The target is a heavy metal-binding domain-containing protein from Desulfurobacteriaceae, or possibly one domain of it: MILSFGEIPHEHEIVNIAYAFAQQKMKTWFNGELPIDPVMRVVSMLEQQAEQLEANGVKNITIQITHAADEDGEMVVNVWGMGTIVRVKGVEEKKTEDGGRE

The starting binder is a nanobody (VHH): EVQLVESGGGLVQPGGSLTLSCAASGSGSIVFRMAWYRQAPGKKRELVAGISLFGYTAYMDSVKGRFTISRDNAKNSVYLQMNSLRAEDTAVYYCAANVRTYPYRYSLYWGQGTLVTVSS

The predicted pose of the binder on its target:
Amino acid sequence: MILSFGEIPHEHEIVNIAYAFAQQKMKTWFNGELPIDPVMRVVSMLEQQAEQLEANGVKNITIQITHAADEDGEMVVNVWGMGTIVRVKGVEEKKTEDGGRE
Amino acid sequence: EVQLVESGGGLVQPGGSLTLSCAASGSGSIVFRMAWYRQAPGKKRELVAGISLFGYTAYMDSVKGRFTISRDNAKNSVYLQMNSLRAEDTAVYYCAANVRTYPYRYSLYWGQGTLVTVSS
Repeated sequence: MILSFGEIPHEHEIVNIAYAFAQQKMKTWFNGELPIDPVMRVVSMLEQQAEQLEANGVKNITIQITHAADEDGEMVVNVWGMGTIVRVKGVEEKKTEDGGRE
Repeated sequence: EVQLVESGGGLVQPGGSLTLSCAASGSGSIVFRMAWYRQAPGKKRELVAGISLFGYTAYMDSVKGRFTISRDNAKNSVYLQMNSLRAEDTAVYYCAANVRTYPYRYSLYWGQGTLVTVSS
């Protein structure tokens, strides 16, 4: 899977637009006991959507981060992401039984 | 595999300064969050400072205004500038990073640590 926060210079076709959202309490965003970074989680959700569409790239990944209080007054971080799902020519991800479907 | 290599620890006098560095090695990787944790003897490991891929930072309260975290995305490196050091800053400092190495492989990696001793 090719991931880019900008353009993909190789020839490609646009398949769809993906969106993702994650919310994390501020006190746990950088906790080393939790392996989850909400920015990373949003990017992984965009990648998963591309995989489900049998695409091989996501371009123009855009992340927005905002801060707010939740219903209980706890500070949270909101992470919004979007990206353009593409099929890059000359790089193939196959859903067929080629190579044992990997 | 991704490796995190810390450097810059050592002995420093109270009120002194020290810069920690950590580089994430591994071609084709996307390095998301990078952070510094510390662990003093008999204490739990605690977050010192963190920095996101897009430069958003967070600090523990006791280091705000004294420590500055920064990163160089071209080098996949994170730095901790520690100023006005105090005896209670004495600890082993660990680098940590959230990394994607290939499709669907998202992991948290830790360095082996670097000792900072603040002693008069």

The site includes the target's helical residues Trp29, Phe30, Val39, Met40, Val43 and Glu47, its loop from Gly32 to Asp37, its N-terminus, and the strand residues Ile63, Ile65 and His67. Numbering runs sequentially along each chain, without an antibody scheme.

All structures and outcomes here are computed predictions, not measurements. Each variant edits the best binder so far, called the working design, and is compared with it.

Problem 1. The binder's Tyr56, in CDR2, lies against target Met26, Phe30 and His67. State whether aspartate in place of Tyr56 is favourable or unfavourable for predicted binding.

Solution. Favourable, and the edit enters the working design. Asp56 only grazes target Ile65 and His67, but the binder's Arg33 gains a salt bridge to target Asp37 and a hydrogen bond to target Gln24. Removing the bulky ring may let the binder settle better elsewhere.

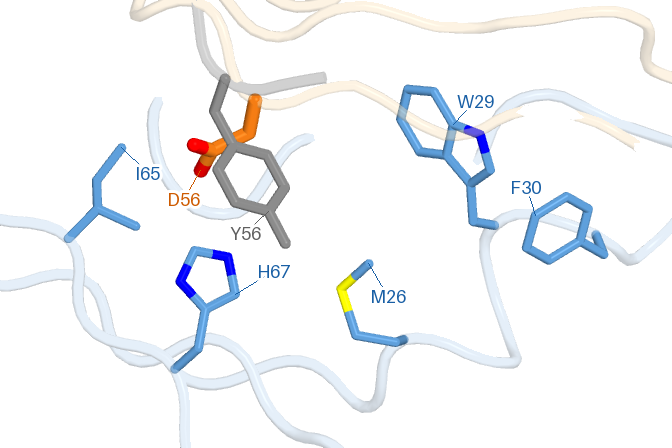
Aspartate (new, orange) in place of Tyr56 (old, gray), with target Met26, Phe30, Ile65 and His67 in blue. Throughout, dashed lines are the polar contacts of just the one model drawn; only those that persist from model to model count as bonds in the text.

Problem 2. A variant has isoleucine in place of Phe32 (CDR1), tyrosine in place of Gly50 (CDR2) and phenylalanine in place of Asn98 (CDR3). Phe32 covers target Asp37, Val39, Met40 and Val43, and Gly50 skims target Trp29. Asn98 touches target Leu34, Asp37 and Met40, hydrogen-bonding to the Asp37 backbone. Is binding preserved?

Solution. No, predicted binding is greatly reduced, and the binder cannot be placed reliably. Lost aromatic packing, crowding or a lost hydrogen bond could each contribute.

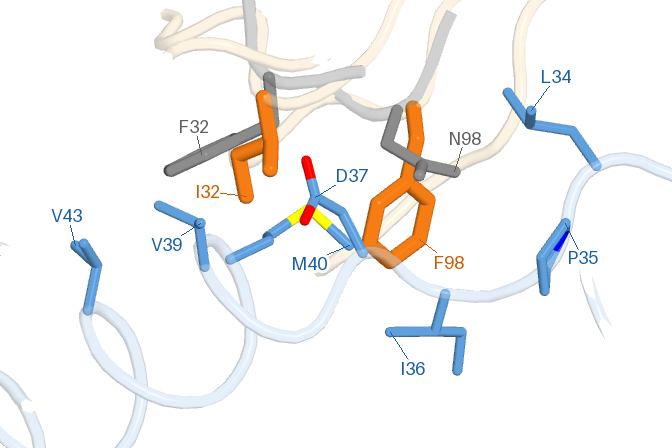
Phenylalanine in place of Asn98 and isoleucine in place of Phe32, overlaid on the earlier pose beside target Leu34, Asp37 and Met40.

Problem 3. This variant pairs isoleucine in place of Phe32 with tyrosine in place of Asn98, replacing two neighbours of target Asp37 and Met40. True or false: it is predicted to bind less tightly than the working design.

Solution. True, far less tightly, with no dependable pose. Gly50 is intact, so these two edits suffice for the damage, though their shares are unknown.

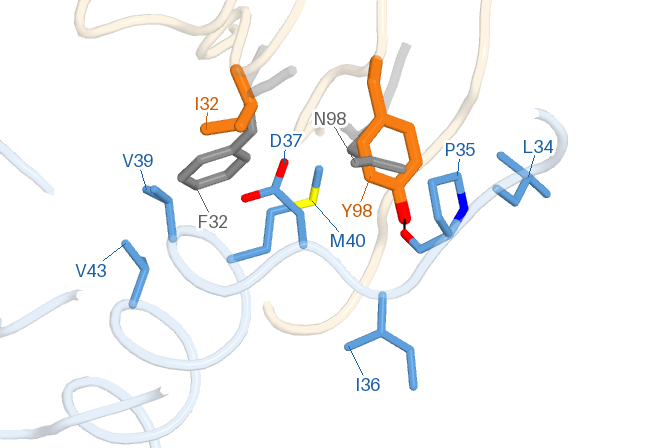
Tyrosine in place of Asn98 and isoleucine in place of Phe32, near target Asp37, Val39 and Met40.

Problem 4. The binder's Tyr109, in CDR3, has no consistent target contact. Is binding lost with arginine in place of Tyr109?

Solution. No, computed binding is about the same, and the working design stands. Arg109 also finds no steady partner, which probably explains the tolerance, although the binder's Arg33 loses its salt bridge to target Asp37.

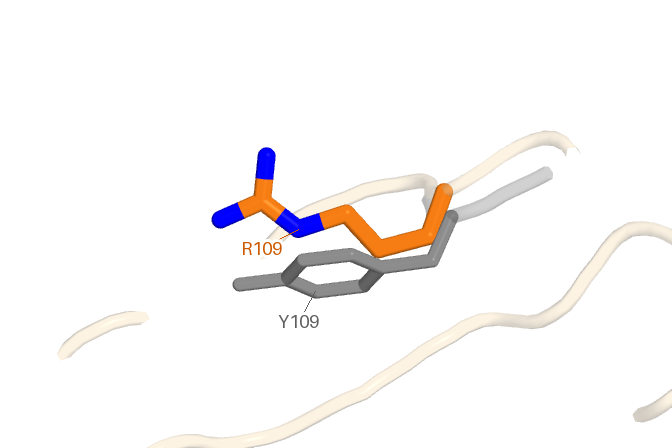
Arginine in place of Tyr109, with no target residue near enough to draw.

Problem 5. In CDR3, Asn98 bonds to the target backbone, Tyr104 touches target Met1, Glu47 and Thr96, and Tyr106 touches target Met40 and Ser44. The tyrosines hydrogen-bond to target Glu93 and Glu47, respectively. What do leucine in place of Asn98, arginine in place of Tyr104 and tryptophan in place of Tyr106 do to binding?

Solution. They sharply weaken predicted binding. No trustworthy pose emerges, perhaps because several hydrogen-bonding side chains change at once.

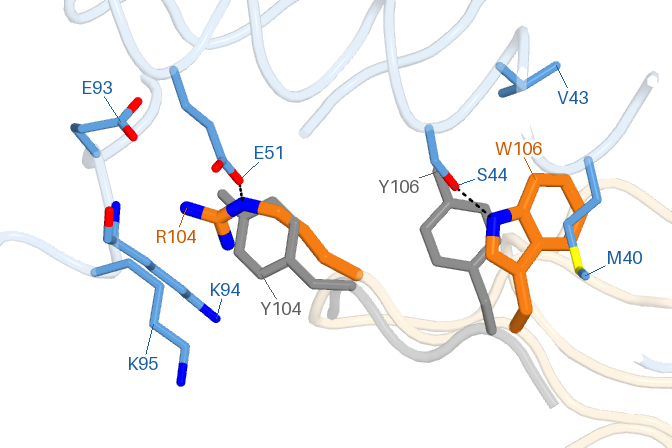
Arginine in place of Tyr104 and tryptophan in place of Tyr106, with target Met40, Ser44, Glu51 and Glu93.

Problem 6. Ala58 in CDR2 rests on target Trp29 and Phe30, while Val99 in CDR3 brushes target Met40. State whether aspartate in place of Ala58 with isoleucine in place of Val99 is favourable or unfavourable.

Solution. Favourable in the prediction, and both edits are carried forward. Asp58 keeps the contact with target Trp29, and Ile99 still only brushes Met40. The binder's Tyr106 and Trp110 gain packing against target Glu47 and Leu34, respectively, while its Phe32 and Arg33 shed some contacts. A shift in seating may be responsible, but neither edit can be credited alone.

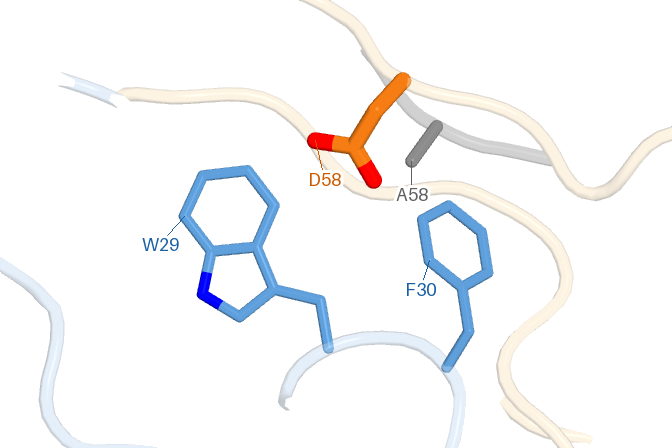
Aspartate in place of Ala58, beside target Trp29 and Phe30.

Problem 7. The binder's Ile99 lightly touches target Met40. Its Tyr106 lies along target Met40, Ser44 and Glu47, hydrogen-bonding to the last. Is binding preserved with valine in place of Ile99 and phenylalanine in place of Tyr106?

Solution. No, modelled binding falls steeply and the pose becomes uncertain. Valine was tolerated earlier, so the missing tyrosine hydroxyl is the likelier cause.

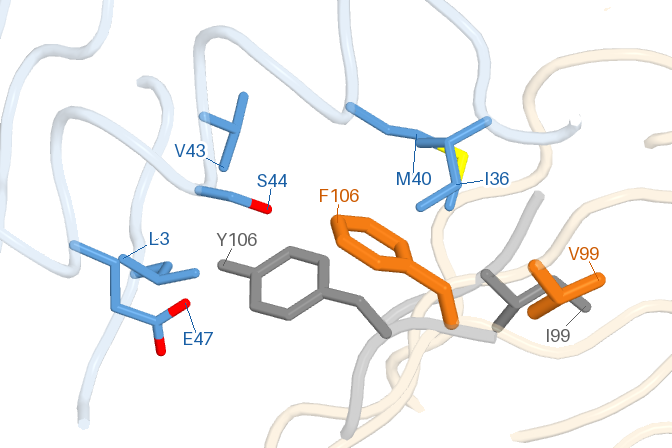
Phenylalanine in place of Tyr106 and valine in place of Ile99, with target Met40, Ser44 and Glu47.

Problem 8. The binder's Phe32 now sits on target Val39, Met40 and Val43. True or false: arginine in place of Phe32 gives looser predicted binding.

Solution. True, much looser, and no convincing complex forms. Burying a charge against this hydrophobic helix face is probably costly, even with target Asp37 nearby.

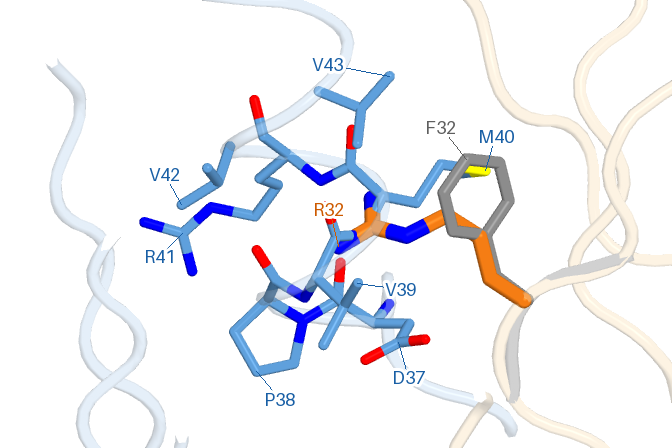
Arginine in place of Phe32, overlaid on the earlier pose near target Asp37, Val39, Met40 and Val43.

Problem 9. Methionine in place of Phe32 offers the same target residues a flexible, nonpolar side chain. Is binding lost?

Solution. Yes, predicted binding declines severely, leaving no reliable pose. Hydrophobicity alone seems insufficient, and the patch may need a flat, rigid ring.

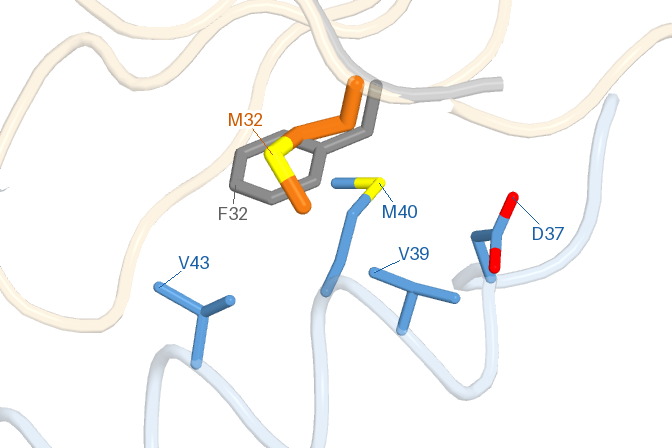
Methionine in place of Phe32, with target Val39, Met40 and Val43.

Problem 10. In the binder, Phe32 covers the hydrophobic patch, its CDR1 neighbour Arg33 leans on target Trp29 and Asp37, and Arg105 in CDR3 has no steady partner. What do arginine in place of Phe32, tryptophan in place of Arg33 and histidine in place of Arg105 do to binding?

Solution. They greatly weaken computed binding, and the placement is unresolved. Arg32 is already damaging alone, so this says little about the other edits.

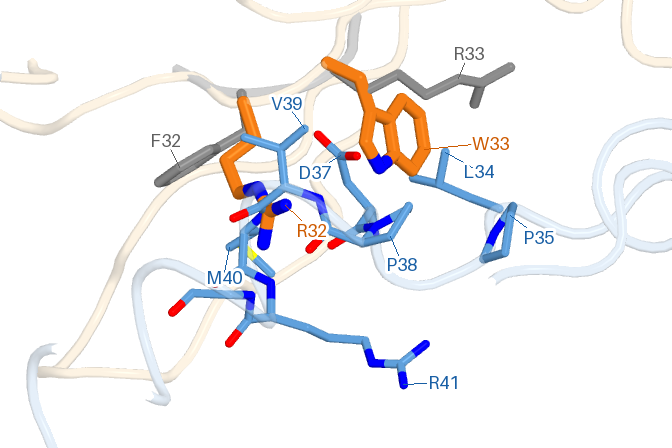
Arginine in place of Phe32 and tryptophan in place of Arg33, overlaid on the earlier pose near target Leu34, Asp37 and Val39.

Problem 11. Phe54 in CDR2 contacts target Phe5 and Ile63, while the binder's Phe32 meets target Val39, Met40 and Val43. State whether asparagine in place of Phe32 with tyrosine in place of Phe54 is favourable or unfavourable.

Solution. Strongly unfavourable for predicted binding, with no settled pose. Both edits bring polar groups to nonpolar surfaces, and either could be at fault.

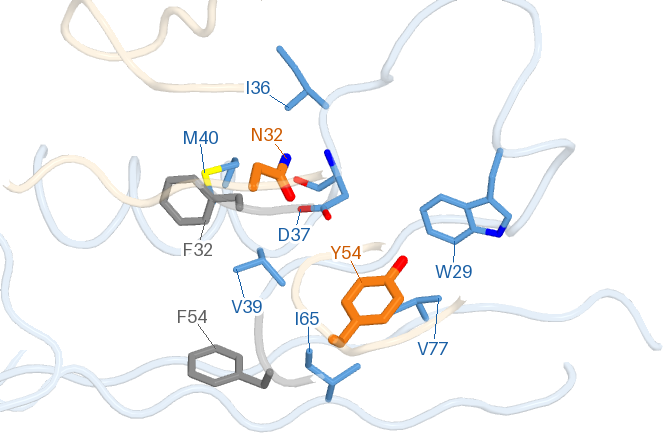
Asparagine in place of Phe32 and tyrosine in place of Phe54, with target Val39, Met40 and Ile65.

Problem 12. The binder's Asp58 touches target Trp29, and its Tyr106 spans target Met40, Ser44 and Glu47. Is binding preserved with leucine in place of Asp58 and valine in place of Tyr106?

Solution. No, expected binding is much reduced, and the contacts cannot be trusted. Valine has neither tyrosine's reach nor its hydroxyl, a plausible cause, though Leu58 may contribute.

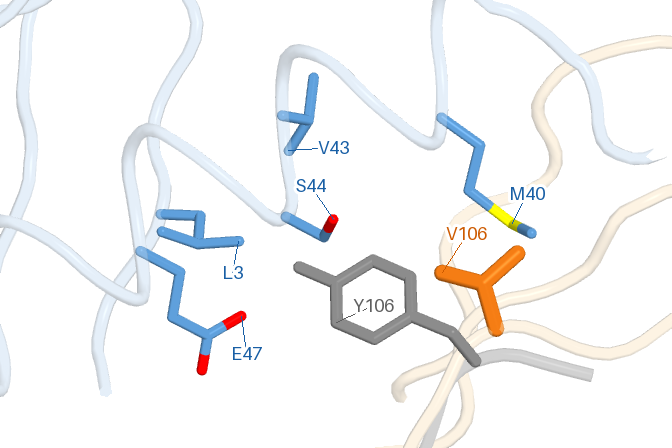
Valine in place of Tyr106, overlaid on the earlier pose beside target Met40, Ser44 and Glu47.

Problem 13. Glycine in place of Arg33 removes a side chain that touches target Trp29 and Asp37. True or false: this variant is predicted to bind less tightly.

Solution. True, by a wide margin. The Gly33 backbone hydrogen-bonds to target Asp37, but arginine's packing is gone, and the binder's Tyr106 no longer presses against target Glu47. New contacts from the binder's Phe32, Leu53 and Phe54 apparently cannot compensate.

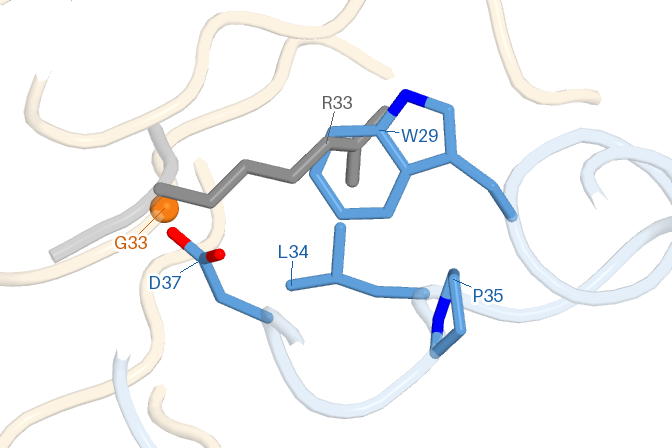
Glycine in place of Arg33, with target Trp29, Leu34, Pro35 and Asp37.

Problem 14. The binder's Tyr106 lies along the target helix and hydrogen-bonds to Glu47 there. Is binding lost with only phenylalanine in place of Tyr106?

Solution. Yes, modelled binding declines drastically, and no credible pose remains. Only the hydroxyl is removed, which suggests that its bond to the carboxylate anchors CDR3.

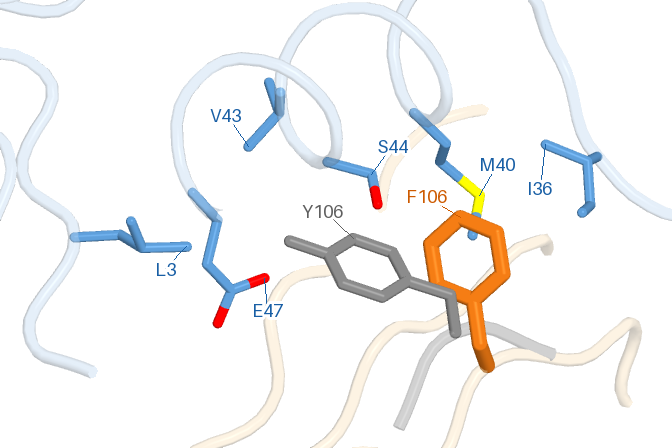
Phenylalanine in place of Tyr106, near target Met40, Ser44 and Glu47.

Problem 15. The binder's Arg33 rests against target Trp29 and Asp37. What does proline in place of Arg33 do to binding?

Solution. It weakens predicted binding severely, leaving the pose in doubt. Like glycine, proline lacks arginine's reach, and it may also distort CDR1.

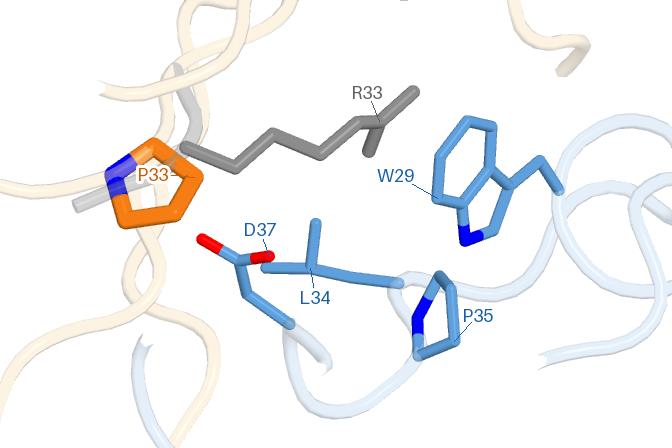
Proline in place of Arg33, overlaid on the earlier pose beside target Trp29 and Asp37.

Problem 16. Arg100 in CDR3 touches target Leu3, forms a salt bridge with target Glu47 and hydrogen-bonds to the backbone of target Met1. State whether lysine in place of Arg100 is favourable or unfavourable.

Solution. Highly unfavourable for computed binding. Lys100 keeps the packing and salt bridge but loses the backbone bond, and the binder's Tyr106 loses packing against target Glu47. Arginine's branched guanidinium group probably holds both polar partners at once, which charge alone cannot ensure.

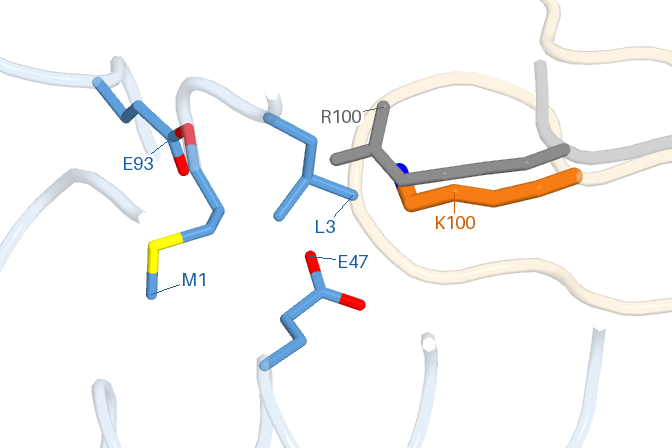
Lysine in place of Arg100, with target Met1, Leu3 and Glu47.

Problem 17. The binder's Phe54 nestles against target Phe5 and Ile63. Is binding preserved with arginine in place of Phe54?

Solution. No, predicted binding drops heavily, without a reliable pose. These nonpolar neighbours likely offer nothing to offset stripping water from a charged group.

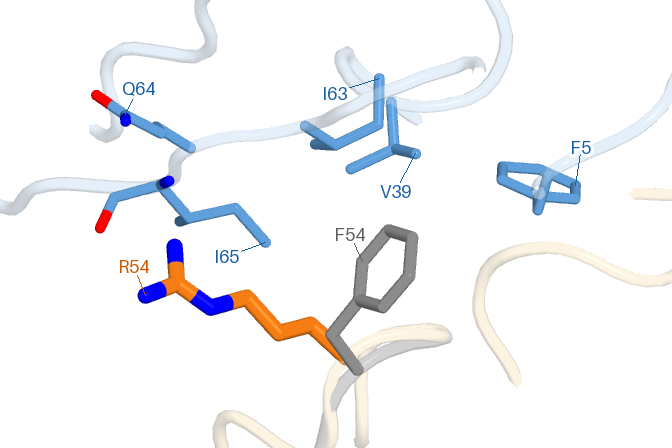
Arginine in place of Phe54, overlaid on the earlier pose near target Phe5, Ile63 and Ile65.

Problem 18. Lysine in place of Asp58 reverses the charge of a residue touching target Trp29. True or false: this variant is predicted to bind less tightly.

Solution. True, it is plainly weaker. Lys58 lies against target Phe30 instead, while the binder's Met60 loses its contact there and other contacts rearrange. The longer side chain may disturb the seating, though length and charge are not separated.

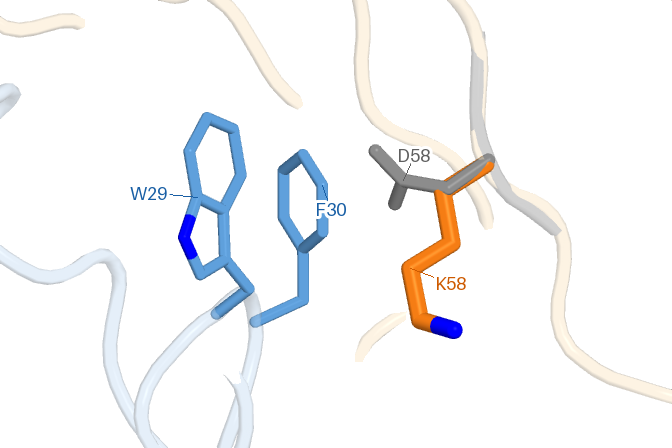
Lysine in place of Asp58 beside target Trp29 and Phe30, with the old binder overlaid on the new pose.

Problem 19. The binder's Phe54 touches target Phe5 and Ile63. Its Tyr104 contacts target Glu47, Glu51 and Arg101, hydrogen-bonding to Glu51, and its Tyr109 grazes target Leu34. Is binding lost with leucine in place of Phe54, asparagine in place of Tyr104 and arginine in place of Tyr109?

Solution. No, predicted binding improves, and all three edits are kept. Leu54 fits against target Ile63 and Ile65, Asn104 only skims target Glu47 and Glu51, and Arg109 grazes target Leu34. Leucine may suit the aliphatic strand surface, but the contacts do not clearly explain the gain or assign it to one edit.

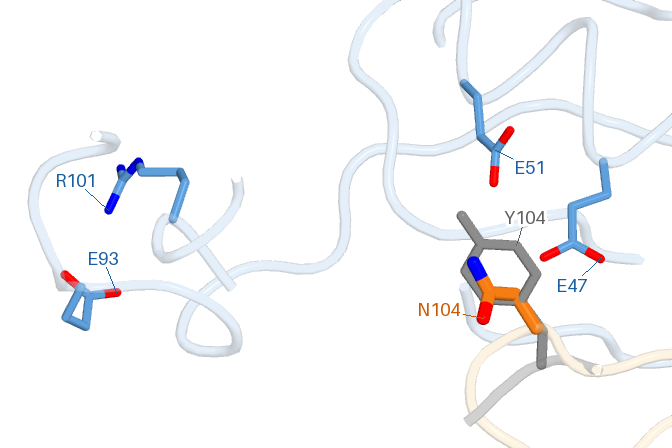
Asparagine in place of Tyr104, with target Glu47, Glu51, Glu93 and Arg101.

This variant, carrying Leu54, Asp56, Asp58, Ile99, Asn104 and Arg109, is the best overall and is predicted to bind far better than the start: EVQLVESGGGLVQPGGSLTLSCAASGSGSIVFRMAWYRQAPGKKRELVAGISLLGDTDYMDSVKGRFTISRDNAKNSVYLQMNSLRAEDTAVYYCAANIRTYPNRYSLRWGQGTLVTVSS

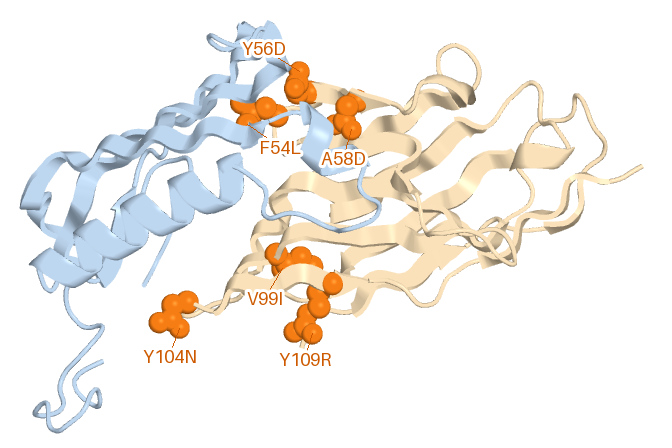
The whole final complex, with the target pale blue, the binder pale orange and side chains that differ from the start as orange spheres.

The predictions favour a binder that keeps four side chains. Phe32 lays an aromatic ring on target Val39, Met40 and Val43, and Arg33 reaches along target Trp29 and Asp37. Arg100 links the target's N-terminal backbone to its Glu47, and Tyr106 offers that same glutamate a hydroxyl. The binder's Asn98, which bonds to the backbone of target Pro35 and Asp37, also looks worth keeping, although it is never edited alone.

Around this core, the predictions favour a nonpolar residue at binder position 54 and aspartate at 56, which hydrogen-bonds to target His67 in the final design. Aspartate is preferred to lysine at binder position 58, while 99, 104 and 109 appear more permissive. They disfavour charge on the hydrophobic patches, removal of arginine's reach at binder position 33, and even conservative core edits that give up a ring, a hydroxyl or a guanidinium group.